# Mutating a nanobody against an archaeal DUF2283 protein

The target was a DUF2283 domain-containing protein from Archaea.

Target sequence: MEIEYLNYDEQTDHLTIYKSEEKIVSNIDTGLAILSLNKRKEIVGIEFMGATQNFKVPLDILKNLQGCRVEMRYNPSTKILIINAILEYQHKESPIVCSYENFDMGNTAFTQKFACSIS

Starting nanobody, numbered sequentially along the chain: QVQLQESGGGLVQAGGSLRLTCALSERTDNIYILGWFRQPPGKEREFVASLLWISGYAHYTDSVKGRFTISRDNAENTLYLQMNSLKTEDTAVYYCAAKEPVSKGGSSAFAYWGQGTQVTVSS

Here is the predicted structure of the unmutated complex.
Amino acid sequence: MEIEYLNYDEQTDHLTIYKSEEKIVSNIDTGLAILSLNKRKEIVGIEFMGATQNFKVPLDILKNLQGCRVEMRYNPSTKILIINAILEYQHKESPIVCSYENFDMGNTAFTQKFACSIS
Amino acid sequence: QVQLQESGGGLVQAGGSLRLTCALSERTDNIYILGWFRQPPGKEREFVASLLWISGYAHYTDSVKGRFTISRDNAENTLYLQMNSLKTEDTAVYYCAAKEPVSKGGSSAFAYWGQGTQVTVSS
Repeated sequence: MEIEYLNYDEQTDHLTIYKSEEKIVSNIDTGLAILSLNKRKEIVGIEFMGATQNFKVPLDILKNLQGCRVEMRYNPSTKILIINAILEYQHKESPIVCSYENFDMGNTAFTQKFACSIS
Repeated sequence: QVQLQESGGGLVQAGGSLRLTCALSERTDNIYILGWFRQPPGKEREFVASLLWISGYAHYTDSVKGRFTISRDNAENTLYLQMNSLKTEDTAVYYCAAKEPVSKGGSSAFAYWGQGTQVTVSS
């Protein structure tokens, strides 16, 4: 069974979104998010630190999450990583958009997408 | 459901070290977020440290950063809290706690708690 890992932690105000069945070998702390990488250096999970405080996600959505969609884009020329996440509860959506400058993920542009749903 | 049992508490002089252990009744494979909380005498329970199981990444309250280390042993199904450079302010009952992620039917609050182990730091 594939396990999707979606969680909000009231104590830390952290939101975690991880692909199932991926072994994490390293983490990158960007200041407001933790990016988790597999051995192929693919980003397979994100922890957003301060979901209500830093990213202004409504608490009712965080406590009742039904799903999410994540898209990450990396531009090696600018060394900017952009993350777009959409959180879902009862047909309501709340976005998280962040960008990280001086981000070294190598010399190849990439777009990574994954989705989580609670079944 | 998981049951948690703390051990390793005791009396120690300021500047000393203790290692707390939390035994879990079930395997933690990709299911739980784990944490340590403490309740100082006459005060409310407060967050100390947490470990996101899937990434292995740890978070700490400011007052313990650099002194405490949360860790786990997957083979022994055990969570640890290494406490170094202990201060009298660290005196408290320490609790191990766990929660399931929302994607697996959990909630945003820690739901599983041990009974606690006393740590007393003398001057």

Every statement about binding here rests on a prediction, with structures and outcomes alike computed rather than measured.

## Trial 1: N30L

N30L placed leucine in the binder's CDR1, where Asn30 had no steady contact with the target. Predicted affinity was lower, and the variant could not be placed with confidence. The contacts did not explain the loss, though leucine may have suited the loop's shape poorly. The starting design remained the template, the best design so far and the basis for the next mutation.

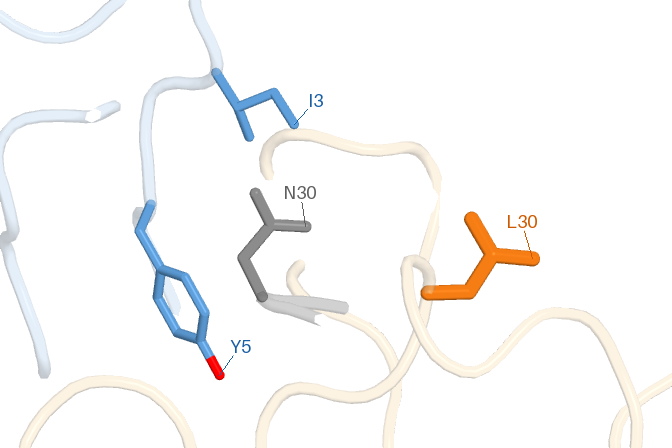
N30L overlaid on the template's pose near target Ile3 and Tyr5, with the old side chain gray, the new one orange and target residues blue. Here and below, any dashes link polar atoms that lie close in one sampled model; some don't hold up in repeat predictions, and the text doesn't count them.

## Trial 2: I54F

In CDR2, I54F enlarged a side chain that rested against target Tyr5 and Tyr18. Computed binding went down, and the mutation was dropped. No reliable pose emerged. Aromatic rings often pack well together, but a rigid phenyl group may have fitted poorly beside these tyrosines.

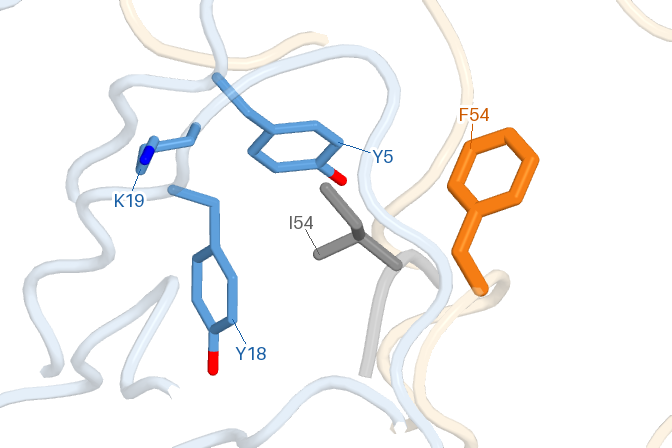
I54F overlaid on the template's pose, with target Tyr5, Tyr18 and Lys19.

## Trial 3: Y57D and S103V

Y57D replaced a ring that lay against target Asn27 and Ile34 and hydrogen-bonded to Asp29. In CDR3, S103V replaced a serine that contacted target Tyr5 and Leu6 and hydrogen-bonded to the backbone of Glu4 and Leu6.

The pair was predicted to bind more weakly and was set aside. Its placement was uncertain. Aspartate might have repelled target Asp29, and valine lacked serine's hydroxyl, but the effects could not be separated.

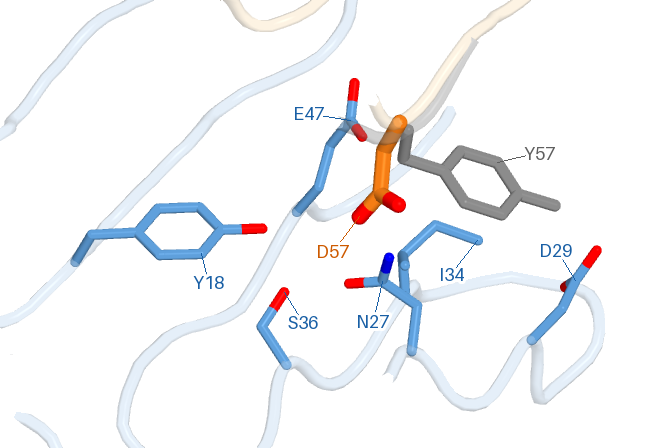
Y57D overlaid on the template's pose, with target residues including Asn27, Asp29 and Ile34.

## Trial 4: I54K and V102E

I54K and V102E put charges at two hydrophobic positions. Binder Ile54 had touched target Tyr5 and Tyr18, while Val102 used its backbone to hydrogen-bond with target Leu6 and Asn7 and also contacted Ile118.

Predicted affinity was about the same, so the template stayed. In a shifted pose, binder Lys54 met target Asp29 through packing and a backbone hydrogen bond, binder Leu52 reached target Gly31, and binder Glu102 only grazed target Ile24. The new contacts may have offset those lost.

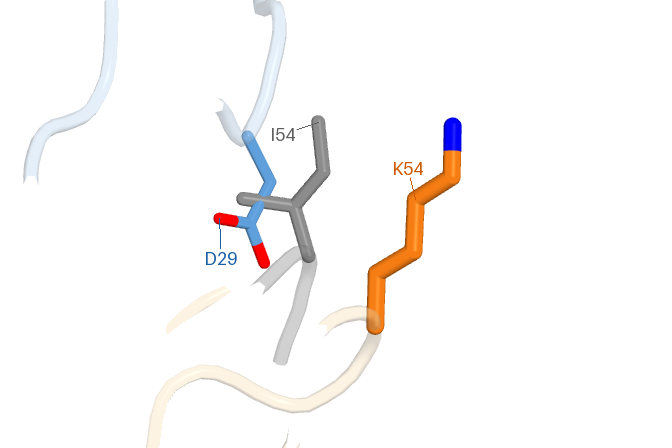
I54K beside target Asp29, with the old binder overlaid on the new pose.

## Trial 5: Y32F, W53L, I54L and A109R

This trial combined Y32F, W53L, I54L and A109R. Binder Tyr32 and Trp53 had only brushed target Tyr5, binder Ile54 lay against target Tyr5 and Tyr18, and binder Ala109 had no regular partner.

The result was a predicted gain, and the variant became the template. The pose shifted, with binder Phe32 settling against target Tyr5, Asn7, Thr16 and Tyr18. Binder Leu54 kept the tyrosine contacts, Leu53 made no lasting contact, and Arg109 formed a salt bridge with target Glu10. Binder Ser55 also gained a hydrogen bond to target Tyr18. Closer packing and charge pairing plausibly helped, though no single mutation could be credited.

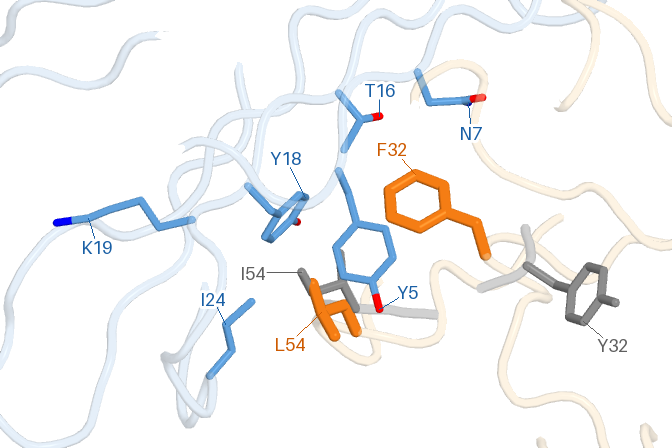
Y32F and I54L, with target residues including Tyr5, Asn7, Thr16 and Tyr18.

## Trial 6: F32I, Y57H, V102N and R109H

F32I and Y57H changed the rings lying against target Tyr18 and Ile34, respectively. V102N altered a residue bonded through its backbone to target Leu6 and Asn7, and R109H replaced the partner of target Glu10.

Computed binding fell sharply, and the template was unchanged. With no trustworthy pose, the cause stayed open, but several separate contact patches may have been disturbed at once.

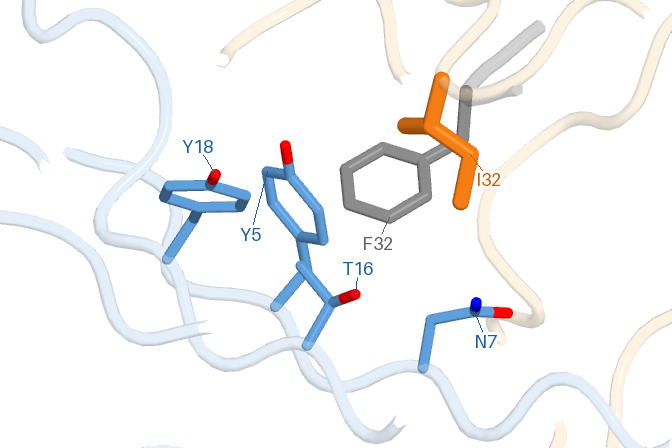
F32I with target Tyr5, Asn7, Thr16 and Tyr18.

## Trial 7: S55T and S103W

S55T and S103W enlarged two binder serines. Ser55 had hydrogen-bonded to target Tyr18 and Asn27, and Ser103 to the target backbone at Glu4 and Leu6.

Predicted affinity was far lower, and neither mutation was kept. The variant found no convincing placement. Tryptophan probably fitted badly where a small hydroxyl had approached the target's main chain, although threonine's extra methyl group could also have interfered.

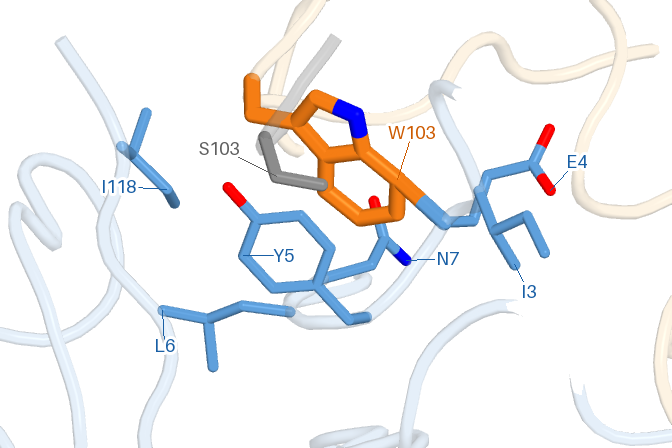
S103W with target Ile3 through Asn7 and Ile118.

## Trial 8: N30G and S50N

N30G and S50N changed CDR1 and CDR2 residues that had no consistent contact with the target. This variant was predicted to bind more tightly and took over as the template.

Binder Gly30 still had no partner, and Asn50 lightly touched target Asp9 and Thr12. Elsewhere, binder Ile31 gained packing and a backbone hydrogen bond with target Tyr5, while binder Phe32 lost its packing against target Tyr5, Asn7 and Thr16. Glycine's flexibility may have let CDR1 rearrange, but its effect was not separated from that of S50N.

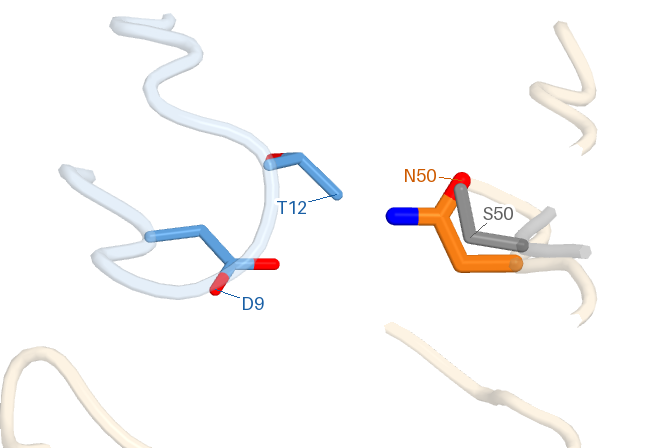
S50N with target Asp9 and Thr12.

## Trial 9: I31P

I31P put proline where the binder's isoleucine had packed against target Tyr5 and made a backbone hydrogen bond to it. A large predicted loss followed, and isoleucine stayed.

Binder Pro31 still touched target Tyr5, but the hydrogen bond was gone. CDR3 also lost the Pro101 packing and the backbone pairing of Val102 with target Leu6, and a new salt bridge from binder Lys99 to target Asp9 did not compensate. Proline's restricted backbone and missing amide hydrogen may have reshaped CDR1 and unsettled the neighboring loop.

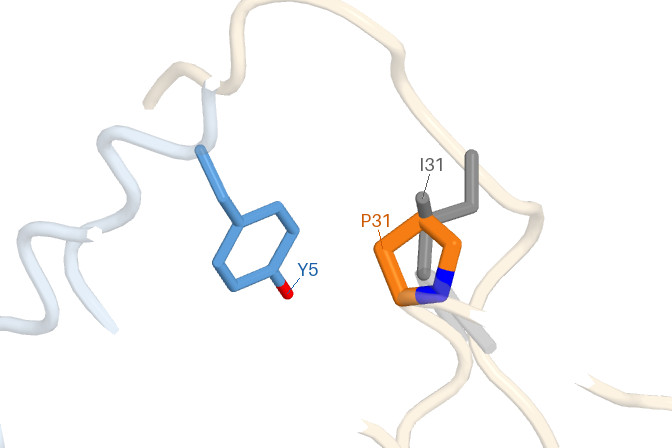
I31P beside target Tyr5.

## Trial 10: K99R

K99R kept the positive charge of a CDR3 residue that hydrogen-bonded to target Asn7. The mutation was expected to reduce affinity and was not retained.

Binder Arg99 formed a salt bridge with target Glu47, but in a different pose. The broader guanidinium group may not have fitted the original arrangement, a reminder that even a conservative mutation can reorganize an interface.

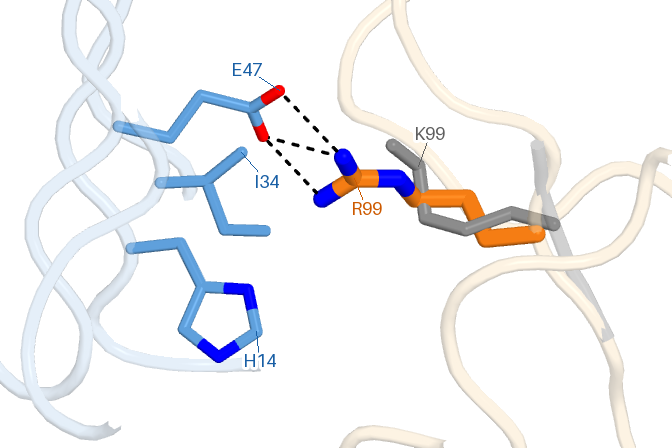
K99R with target His14, Ile34 and Glu47, the old binder overlaid on the new pose.

## Trial 11: L54R and R109A

L54R added a charge where leucine had rested on target Tyr5 and Tyr18, and R109A shortened the side chain paired with target Glu10. Computed binding dropped steeply, leaving the template in place.

As the pose shifted, binder Arg54 hydrogen-bonded to the backbone of target Asp29, binder Ala109 had no steady partner, and binder Ile31 lost its hold on target Tyr5. Giving up both the tyrosine packing and the salt bridge probably cost more than the new bond returned.

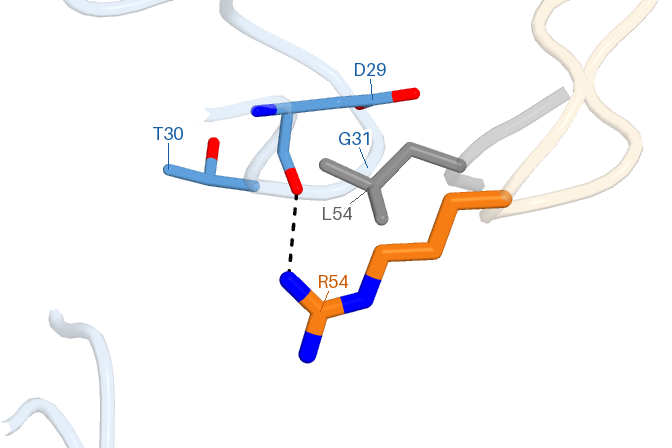
L54R with target Asp29, Thr30 and Gly31, the old binder overlaid on the new pose.

## Trial 12: P101H

P101H replaced a CDR3 proline that sat against target Tyr5 and Asn7. Predicted affinity was lower, so proline was kept.

Binder His101 held only the contact with target Tyr5. Although binder Phe32 regained some packing, Ile31 and Val102 lost their backbone hydrogen bonds to target Tyr5 and Leu6, respectively. Proline may have held CDR3 in a shape that supported these bonds.

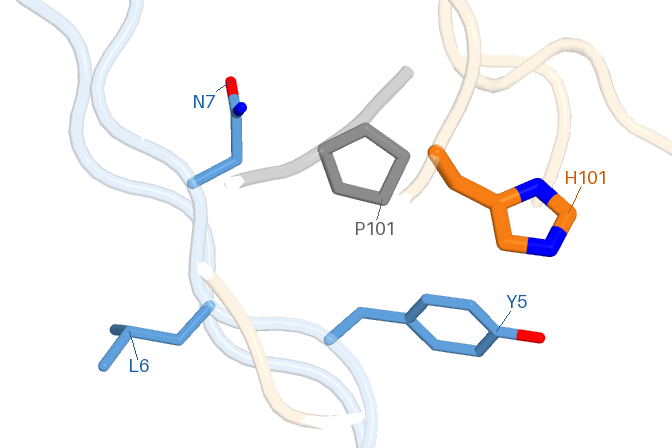
P101H with target Tyr5, Leu6 and Asn7.

## Trial 13: N50S, L54R, V102R and S108E

N50S and L54R changed CDR2, where Asn50 skimmed target Asp9 and Thr12 and Leu54 met target Tyr5 and Tyr18. V102R and S108E changed CDR3 residues whose backbones paired with target Leu6 and Glu10, respectively.

The combination was predicted to bind much more weakly and was discarded. Binder Ser50 grazed target Thr12, and binder Arg54 formed a salt bridge with target Glu4. In CDR3, Arg102 moved to target Asn64 and Leu65, and Glu108 to target Lys63. Losing the backbone pairing probably contributed, perhaps because the added glutamate was repelled by target Glu10.

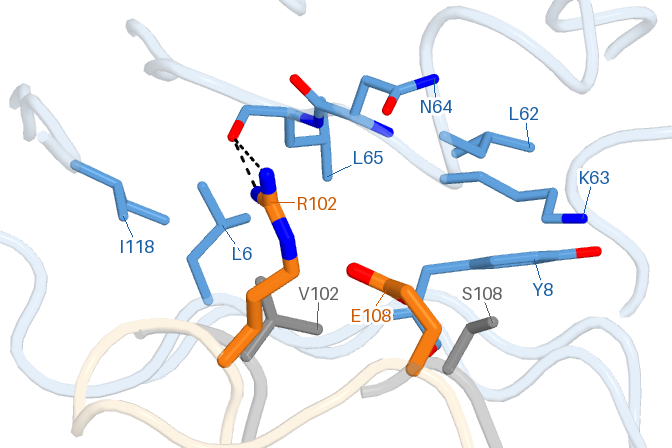
V102R and S108E, with target residues including Leu6, Tyr8, Lys63, Asn64 and Leu65.

## Trial 14: I33W and Y57N

I33W enlarged a residue in slight contact with target Tyr5 and Asn7, while Y57N replaced the ring beside target Asn27, Asp29 and Ile34. The predicted loss was large, and the template stood.

No dependable pose was found. Tryptophan may have crowded the interface, or polar asparagine may have been a poor partner for target Ile34.

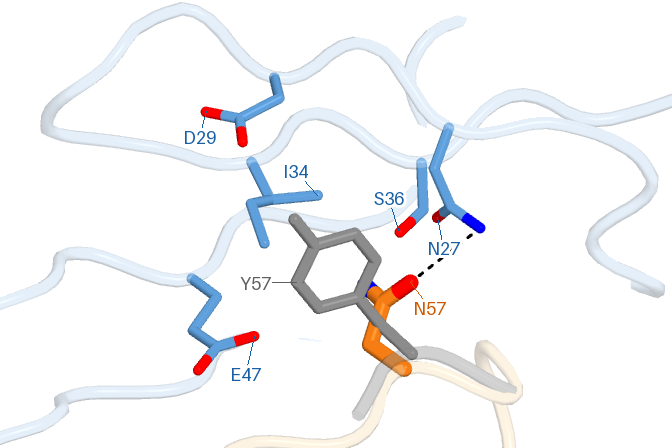
Y57N, with target residues including Asn27, Asp29 and Ile34.

## Trial 15: Y57V

Y57V put a small branched side chain in place of the tyrosine that contacted target Asn27 and Ile34 and hydrogen-bonded to Asp29. Computed binding went up, and the mutation entered the template.

Binder Val57 kept both packing contacts without the hydrogen bond, which was therefore dispensable in the model. The site seemed to favor compact nonpolar packing. That fitted the earlier losses with aspartate, histidine and asparagine here, although each had come with other mutations.

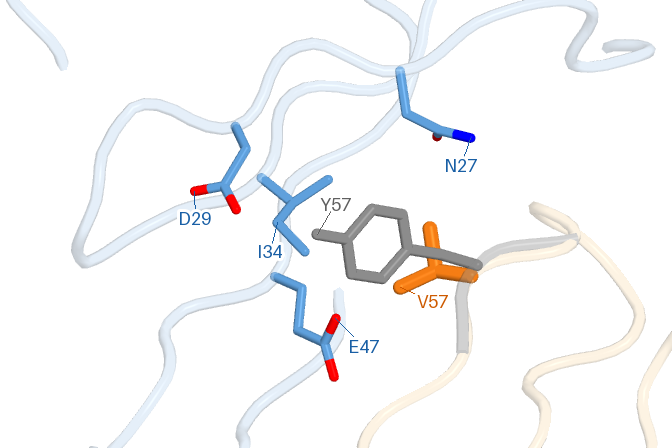
Y57V with target Asn27, Asp29, Ile34 and Glu47.

## Trial 16: S103T and R109L

S103T added a methyl group to the serine bonded to the target backbone at Glu4 and Leu6, and R109L removed the charge facing target Glu10. Together they were expected to reduce affinity, and neither was carried forward.

Binder Thr103 merely brushed target Ile118, and binder Leu109 made no stable contact. Since threonine kept a hydroxyl yet lost serine's bonds, that site may have been too tight for a branched side chain. The missing salt bridge could also have contributed.

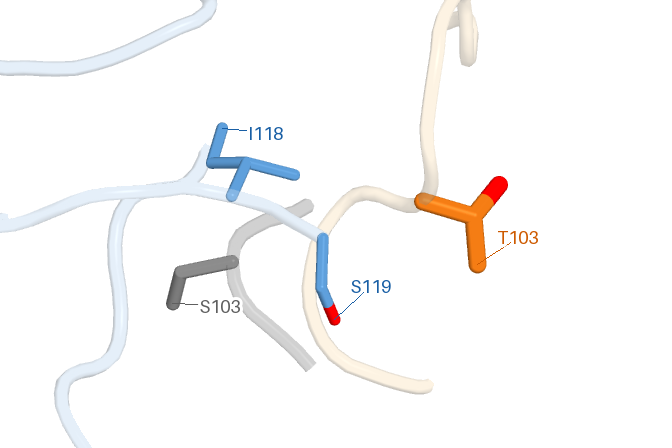
S103T with target Ile118 and Ser119, the old binder overlaid on the new pose.

## Trial 17: R109T and F110M

R109T replaced the arginine paired with target Glu10, and F110M changed its neighbor, which lightly touched target Asp9 and Gln11. Computed binding was essentially unchanged, and the template was retained.

Binder Thr109 still lay against target Glu10, while binder Met110 had no persistent contact. The salt bridge thus appeared nonessential when packing remained, unless methionine compensated in a way the contacts did not show.

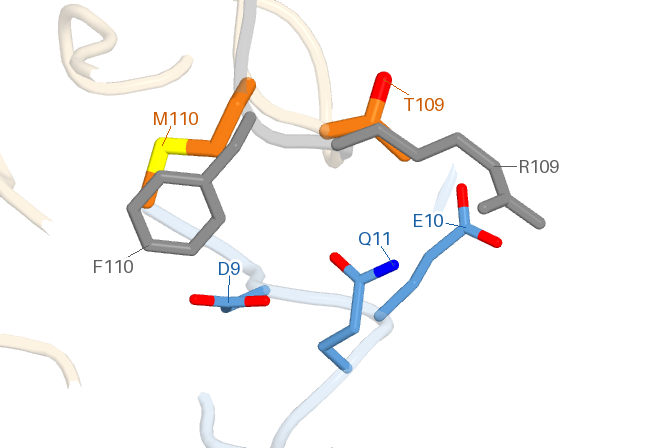
R109T and F110M with target Asp9, Glu10 and Gln11.

## Trial 18: I33T, V57I, P101F and V102I

I33T altered a marginal contact with target Tyr5 and Asn7, and P101F a closer one with the same residues. V57I enlarged the valine against target Asn27 and Ile34, and V102I the one bonded to target Leu6 and Asn7.

Predicted affinity was much lower, and the set was rejected. Binder Ile57 preserved its packing, but Thr33 and Ile102 had no steady contacts, and Phe101 kept only target Tyr5. Binder Lys99 also lost its bond to target Asn7. As with P101H, removing proline may have distorted CDR3, though that mutation was not isolated here.

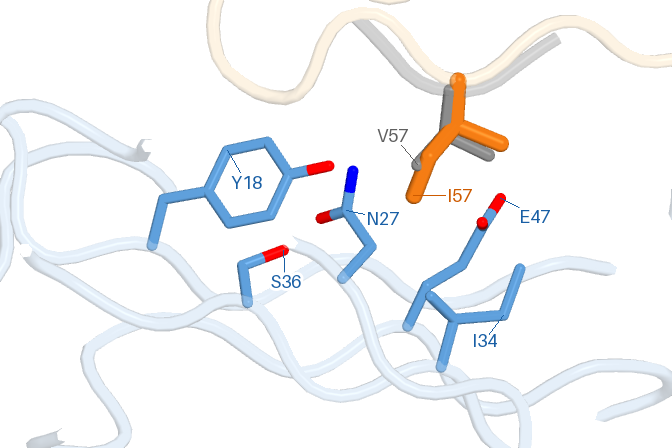
V57I, with target residues including Tyr18, Asn27 and Ile34.

## The resulting design and the target's preferences

The best design was the template from trial 15, carrying N30G, Y32F, S50N, W53L, I54L, Y57V and A109R. Its predicted affinity was far higher than that of the start, and its interface was modelled with moderate confidence.

Final sequence: QVQLQESGGGLVQAGGSLRLTCALSERTDGIFILGWFRQPPGKEREFVANLLLLSGVAHYTDSVKGRFTISRDNAENTLYLQMNSLKTEDTAVYYCAAKEPVSKGGSSRFAYWGQGTQVTVSS

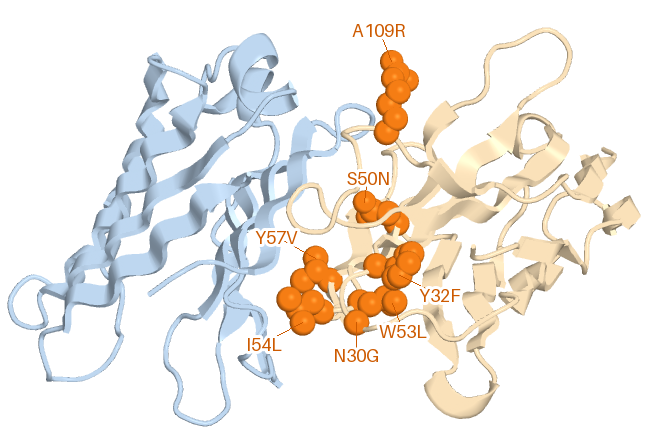
The whole final complex, with the target pale blue, the binder pale orange and side chains that differ from the start as orange spheres.

The predictions favored a CDR3 that followed the target from Glu4 to Glu10, with backbone hydrogen bonds from binder Val102, Ser103 and Ser108. They preferred proline at binder position 101, a small serine at 103 and lysine at 99 for target Asn7. Binder Lys104 and Arg109 paired with target Glu4 and Glu10, although threonine at 109 was tolerated alongside F110M.

In CDR2, the predictions favored aliphatic side chains of modest size: Leu52 against target Thr16 and Tyr18, Leu54 against target Tyr5, Tyr18 and Ile24, and Val57 against target Asn27 and Ile34. Binder Ser55 and His59 supplied hydrogen bonds to target Tyr18 and Glu47. Binder Ile31 held target Tyr5, and framework Phe37 and Phe47 covered target Gln11 and Thr12. Those phenylalanines, like binder Leu52, His59 and Lys104, were never varied.

Single mutations argued against leucine at binder position 30, proline at 31, phenylalanine at 54, arginine at 99 and histidine at 101. Combined mutations argued, less directly, against arginine at 54, small polar residues at 57 and larger residues at 103. Overall, the predictions favored preserving backbone pairing and close packing over gaining a salt bridge at their expense.